# Single mutations in a minibinder against a Geminicoccus response regulator

The target was a response regulator from Geminicoccus, or possibly one domain of that protein. Its binding site combined a largely hydrophobic helical surface, bordered by charged residues, with an adjoining strand and nearby loops.

Target sequence: MTLGSAELVILLVEDDPIILLDTSMTLHRLGAGRVDAALTLAEAEAFVNRQRPTVAVMDIELRDGTSFPLADRLQREGTACVFTTGHGAELPIPPDLKDLPIIAKPYDPEQLLLVLKPYLDRKAS

Starting minibinder, 67 residues: MSIEERILEKVKEYEDITPEIEEKVLEEFQVFVEQGIFKGPLTEKELDKALDLFAKIAVEDVKNELQ

Here is the predicted structure of the unmutated complex.
């Protein structure tokens, strides 16, 4: 099943390279669009400085900090943000970010698709 | 040995691998190289695991596509 004719620019921020690759390959197989990967917040910020993703899927905790400041920046710049989080652990989410979608890991492709689907339709025009 | 050569060695360990399958797996591999995952700060153990995972998934995907 393809996700539609519109192409997203998806930024994945995940510090486990196995999870990052598996997620990237799943999104590719599902026809989600261009996927760019970052293992650290620093790599993610470098990407955002060069171009703007349509949607960012970000682990809340990464080896070089939380993704909260990056999510705040991306929201101001018009990028949709989705958090992922490890099982059984949770940091207090800042009030400005508490309404963002959160997907618990491990997640399946259908959970991710459901969260991303509204953004695929927005790019159709 | 280049990461392209490494991925092909892993692919060739699977059953019923043809030159067409190898070619399509390499094409997919370059897509993910461009995404940056293999450019990040990876230990050799992490890289080898990622290449193992890629080969497993890509071989299955390509075989299904070619049926």
């Amino acid at each position: 099943m393809t996700l539609g004719s519109a192409e997203l620019v998806i930024l994945l921020v995940e510090d486990d390279p196995i999870i990052l690759l598996d997620t990237s390959m799943t999104l590719h197989r599902l026809g989600a669009g261009r996927v760019d990967a970052a293992l650290t917040l620093a790599e993610a910020e470098a990407f955002v400085n060069r171009q703007r993703p349509t949607v960012a899927v970000m682990d809340i905790e990464l080896r070089d900090g939380t993704s909260f400041p990056l999510a705040d920046r991306l929201q101001r710049e018009g990028t949709a943000c989705v958090f992922t989080t490890g099982h059984g652990a949770e940091l207090p989410i800042p009030p400005d970010l508490k309404d963002l979608p959160i997907i618990a890991k491990p997640y399946d492709p259908e959970q991710l698709l459901l969260v991303l689907k509204p953004y695929l339709d927005r790019k159709a025009s | 040995m280049s990461i392209e050569e490494r991925i092909l060695e892993k692919v060739k360990e699977y059953e019923d691998i043809t030159p067409e399958i190898e070619e399509k797996v390499l094409e997919e591999f370059q897509v993910f190289v461009e995404q940056g995952i293999f450019k990040g700060p990876l230990t050799e153990k992490e890289l080898d695991k990622a290449l193992d995972l890629f080969a497993k998934i890509a071989v299955e995907d390509v075989k299904n596509e070619l049926q």

All structures were modeled, and every binding effect is a prediction drawn from them rather than a measurement. Each step compared one mutant with the baseline, the best design up to that point.

## 1. Binder position 35

Compared with the baseline, the binder carrying glutamine 35 to glutamate showed a large predicted loss of affinity. The glutamine, in helix 2, had packed against target Val35 and hydrogen-bonded to its backbone, while its own backbone paired with target Ala37. The mutant could not be placed reliably, perhaps because glutamate cannot donate a side-chain hydrogen bond.

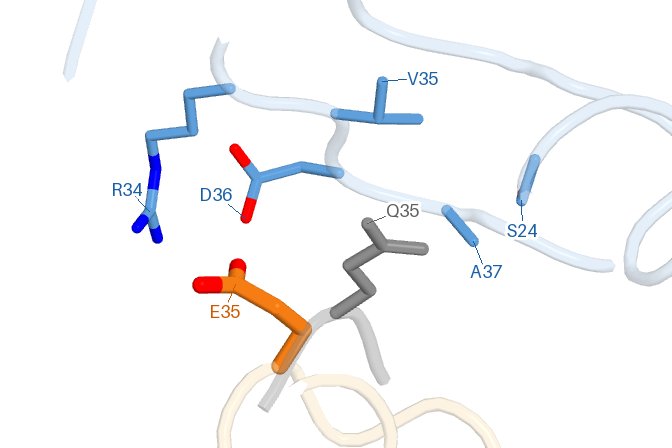
Glutamine 35 to glutamate, overlaid on the baseline pose near target Val35 and Ala37, with the old side chain gray, the new one orange and target residues blue. Each close-up shows one of several predicted models, with close polar atoms joined by dashes; the text counts only contacts that most of the models share.

## 2. Binder position 37

The complex bearing isoleucine 37 to methionine was predicted to be much looser than the baseline. This loop isoleucine had rested on target Leu20 and Leu21. Methionine preserved the hydrophobic character but yielded no dependable pose, leaving the loss unexplained.

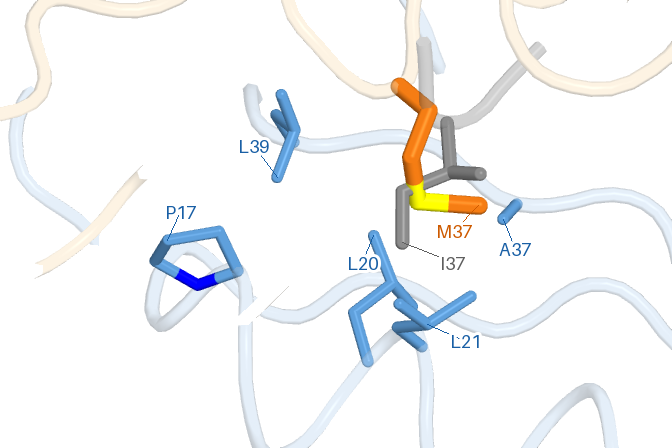
Isoleucine 37 to methionine near target Leu20 and Leu21.

## 3. Binder position 57

Isoleucine 57 to glycine was a large predicted loss for binding. It removed helix 3 packing against target Met25, and binder Ile37 lost target Leu20. Target Arg29 gained a hydrogen bond to the glycine backbone and a salt bridge with binder Glu28, but these apparently could not compensate. Glycine may also have destabilized the helix.

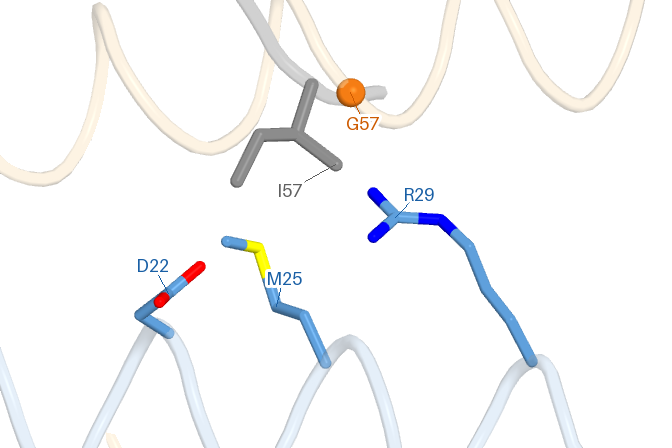
Isoleucine 57 to glycine near target Met25 and Arg29.

## 4. Binder position 50

The binder carrying alanine 50 to methionine showed a predicted gain in affinity and became the baseline. The alanine, in helix 3, had only grazed target Ile18 and Leu21, whereas methionine packed against target Pro17 and Leu21. Filling this hydrophobic space seemingly outweighed the contacts lost between binder Ile37 and target Leu20, and between binder Phe38 and target Leu21.

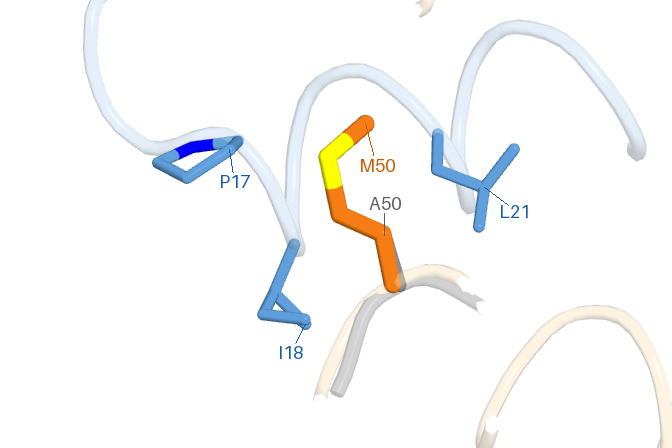
Alanine 50 to methionine near target Pro17, Ile18 and Leu21.

## 5. Binder position 54

With phenylalanine 54 to valine, the modeled complex was likely far looser than the baseline. The ring had spanned target Leu21 and Met25 from helix 3. Valine reached only Leu21, suggesting that hydrophobicity without sufficient size was inadequate here.

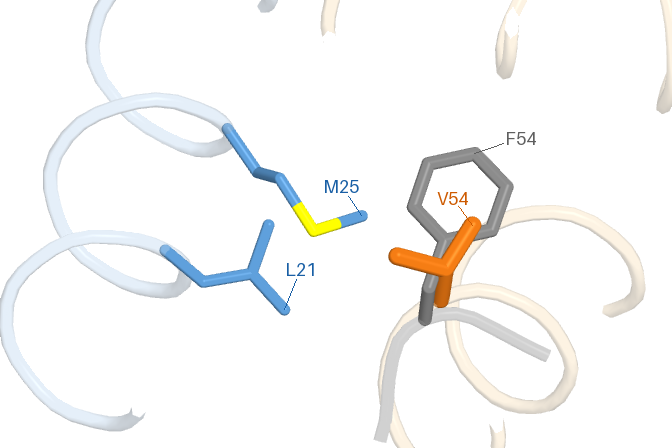
Phenylalanine 54 to valine near target Leu21 and Met25.

## 6. Binder position 37

Isoleucine 37 to methionine, now alongside binder Met50, was a predicted gain for binding and was carried forward. In this background isoleucine had touched target Leu21, Ser24 and Ala37. Methionine exchanged Ser24 for Leu20, plausibly recovering the hydrophobic packing lost in step 4. The contrast with step 2 indicated that the mutation's effect depended on the surrounding binder sequence.

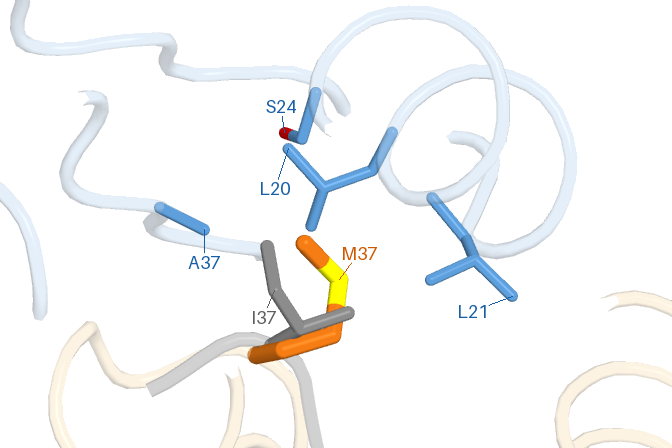
Isoleucine 37 to methionine near target Leu20, Leu21, Ser24 and Ala37.

## 7. Binder position 42

Against the new baseline, the binder carrying leucine 42 to methionine showed a predicted loss of affinity. This loop leucine had bridged target Pro17 and Leu39, while methionine retained only Leu39. The branched side chain probably fitted better between the two.

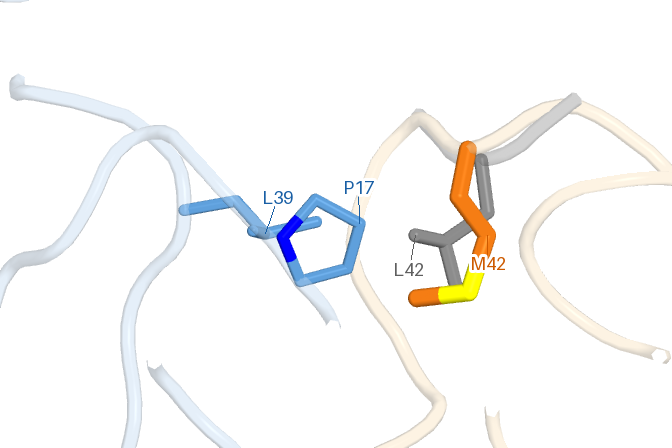
Leucine 42 to methionine near target Pro17 and Leu39.

## 8. Binder position 37

The complex bearing methionine 37 to phenylalanine was expected to be much looser than the baseline. The ring kept methionine's partners and added target Ser24, while binder Phe32 and Phe38 gained contact with target Leu21. However, binder Gly40 lost its backbone hydrogen bond to target Glu43, and binder Pro41 left target Thr40. The rigid ring may have displaced the loop.

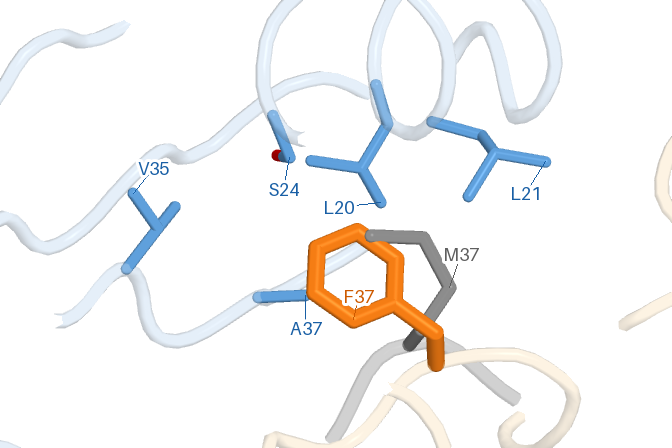
Methionine 37 to phenylalanine near target Leu20, Leu21, Ser24 and Ala37.

## 9. Binder position 35

Glutamine 35 to lysine was a large predicted loss for binding. The glutamine had lain against target Arg34 and Val35, maintaining its hydrogen bonds to the strand, and the mutant had no reliable pose. Since either charge had now fared badly, the strand edge seemed to prefer a neutral amide.

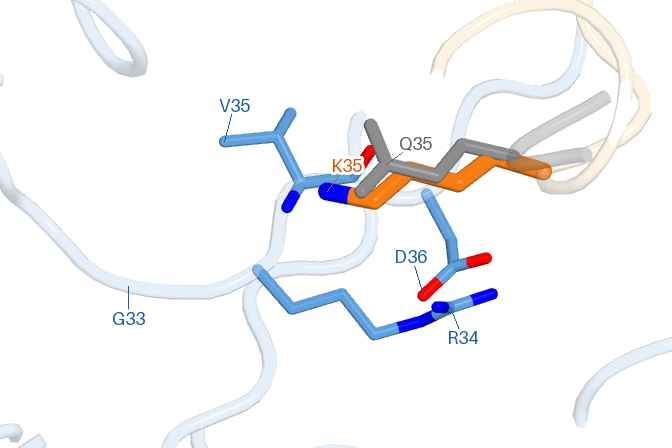
Glutamine 35 to lysine, overlaid on the baseline pose near target Arg34 and Val35.

## 10. Binder position 61

Relative to the baseline, the binder carrying aspartate 61 to serine showed a large drop in predicted affinity. The aspartate, in helix 3, had formed a salt bridge with target Arg29, which the short, neutral serine could not reproduce. The model gave no trustworthy arrangement for this complex.

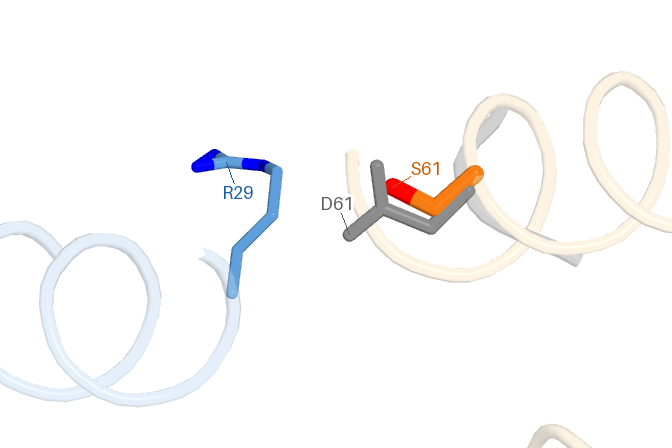
Aspartate 61 to serine, overlaid on the baseline pose near target Arg29.

## 11. Binder position 61

With aspartate 61 to asparagine, the modeled complex was likely looser than the baseline. Asparagine resembles aspartate in size and shape, yet the salt bridge gave way to a marginal contact with target Arg29. Together with the serine result, this pointed to the negative charge as the important feature.

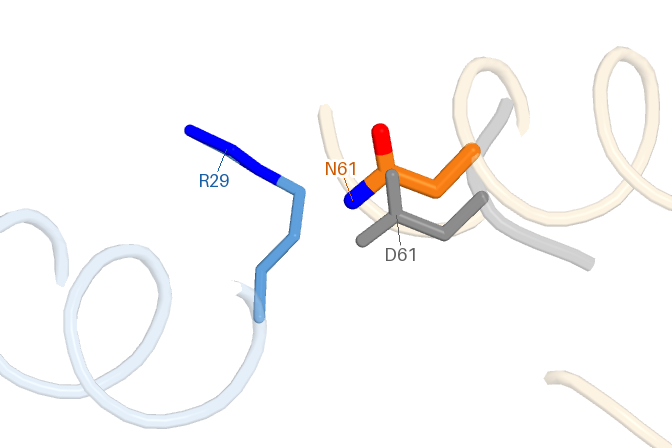
Aspartate 61 to asparagine near target Arg29.

## 12. Binder position 50

Methionine 50 to glutamate was a large predicted loss for binding. Methionine had covered target Pro17 and Leu21, and the mutant could not be positioned with confidence. A carboxylate would presumably shed water against this nonpolar patch without finding a compensating partner.

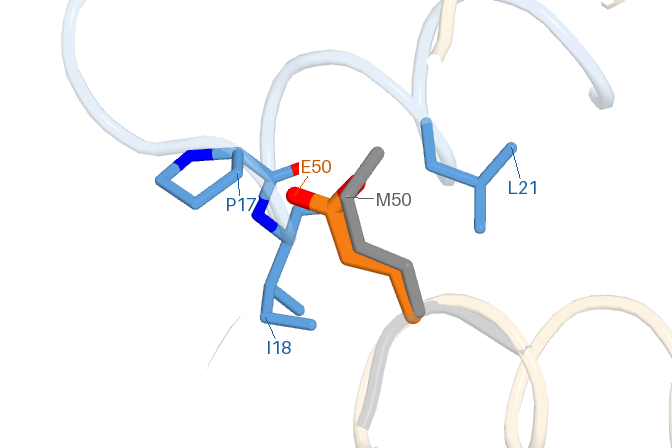
Methionine 50 to glutamate, overlaid on the baseline pose near target Pro17, Ile18 and Leu21.

## 13. Binder position 53

The binder carrying leucine 53 to histidine showed lower predicted affinity than the baseline. The leucine, in helix 3, had packed against target Leu21 and Asp22. Histidine touched target Ile18 and Leu21 and hydrogen-bonded to Asp22, but binder Gln35 lost its hydrogen bond to the target Val35 backbone. The local gain may have come at the expense of fit elsewhere.

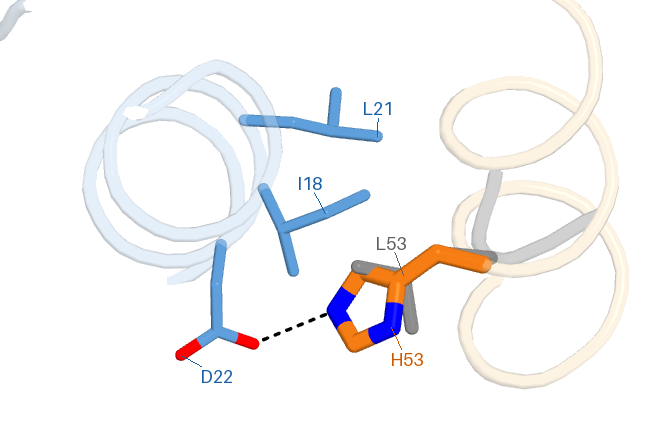
Leucine 53 to histidine near target Ile18, Leu21 and Asp22.

## 14. Binder position 41

The complex bearing proline 41 to leucine was predicted to be looser than the baseline. The backbone hydrogen bond to target Arg63 survived, but proline's packing against target Leu39 and Thr40 disappeared, as did the bond from binder Gly40 to target Glu43. Although binder Phe38 regained target Leu21, proline's rigidity had probably helped to hold the loop in place.

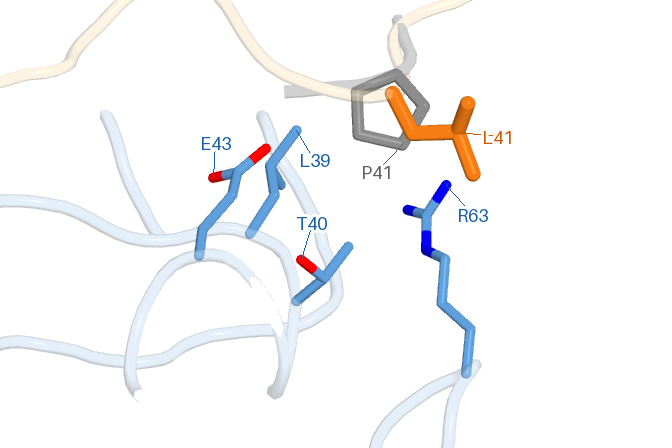
Proline 41 to leucine near target Leu39, Thr40, Glu43 and Arg63.

## 15. Binder position 54

Phenylalanine 54 to histidine was a predicted loss for binding. Histidine kept target Met25 but released Leu21, and the hydrogen bond from binder Gln35 to the target Val35 backbone was lost. Like valine, it held only part of the surface, suggesting a need for a large nonpolar ring.

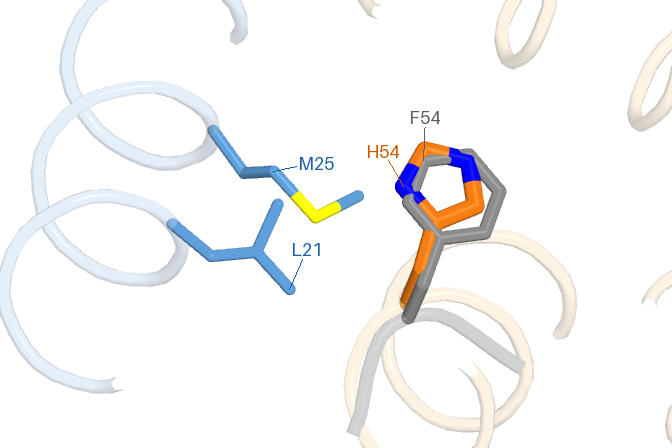
Phenylalanine 54 to histidine near target Leu21 and Met25.

## 16. Binder position 42

Compared with the baseline, the binder carrying leucine 42 to glutamine showed a large predicted loss of affinity. Glutamine retained target Pro17 but lost Leu39, and binder Gly40 no longer bonded to target Glu43. Neither replacement had matched leucine's bridging contact, and polarity may explain why glutamine fared worse than methionine.

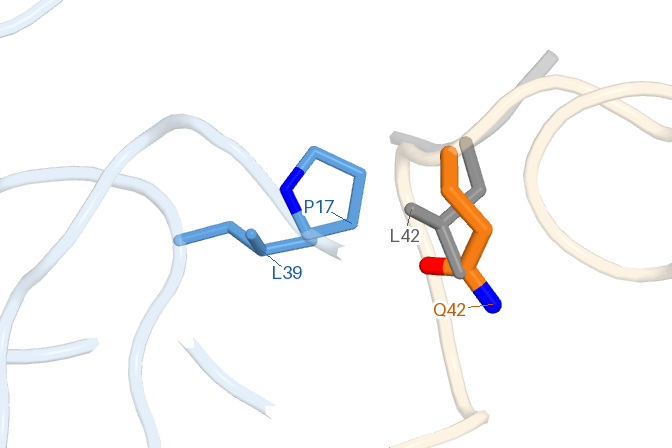
Leucine 42 to glutamine near target Pro17 and Leu39.

## What the predictions favored

The best design came from step 6 and combined alanine 50 to methionine with isoleucine 37 to methionine. Its interface was modeled with confidence, and it was predicted to bind far better than the starting design.

Final sequence: MSIEERILEKVKEYEDITPEIEEKVLEEFQVFVEQGMFKGPLTEKELDKMLDLFAKIAVEDVKNELQ

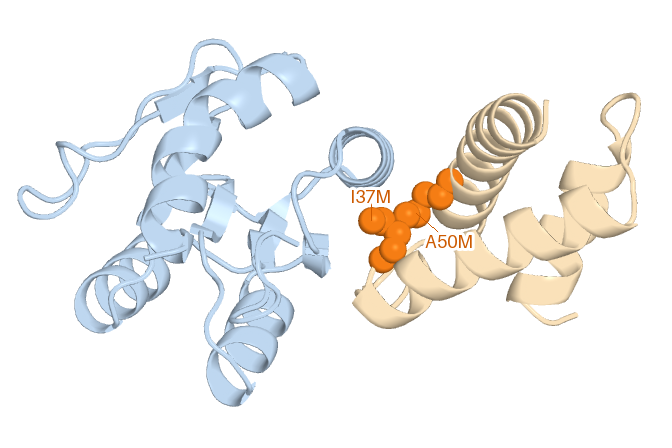
The final complex, with the target pale blue, the binder pale orange and the side chains that differ from the start as orange spheres.

The predictions favored fitted hydrophobic coverage around target Leu21 and Met25. On the binder, this meant a long nonpolar side chain at position 50, leucine at 53, a large nonpolar ring at 54 and isoleucine at 57. Binder Phe32 and Glu46 also made contacts but were never varied. In the binder loop, flexible methionine at 37 was preferred only once Met50 was present, while Pro41 and branched Leu42 suited the surface around target Leu39.

Polar anchors flanked this core: a neutral amide at binder position 35 for the target strand, a negative charge at 61 for target Arg29, and loop backbone bonds to target Glu43 and Arg63. The predictions disfavored charge at binder positions 35 and 50, smaller side chains at 54 and 57, polar replacements at 42, 53 and 54, and an aromatic ring at 37. Added contacts did not improve predicted binding when an existing hydrogen bond was lost in exchange.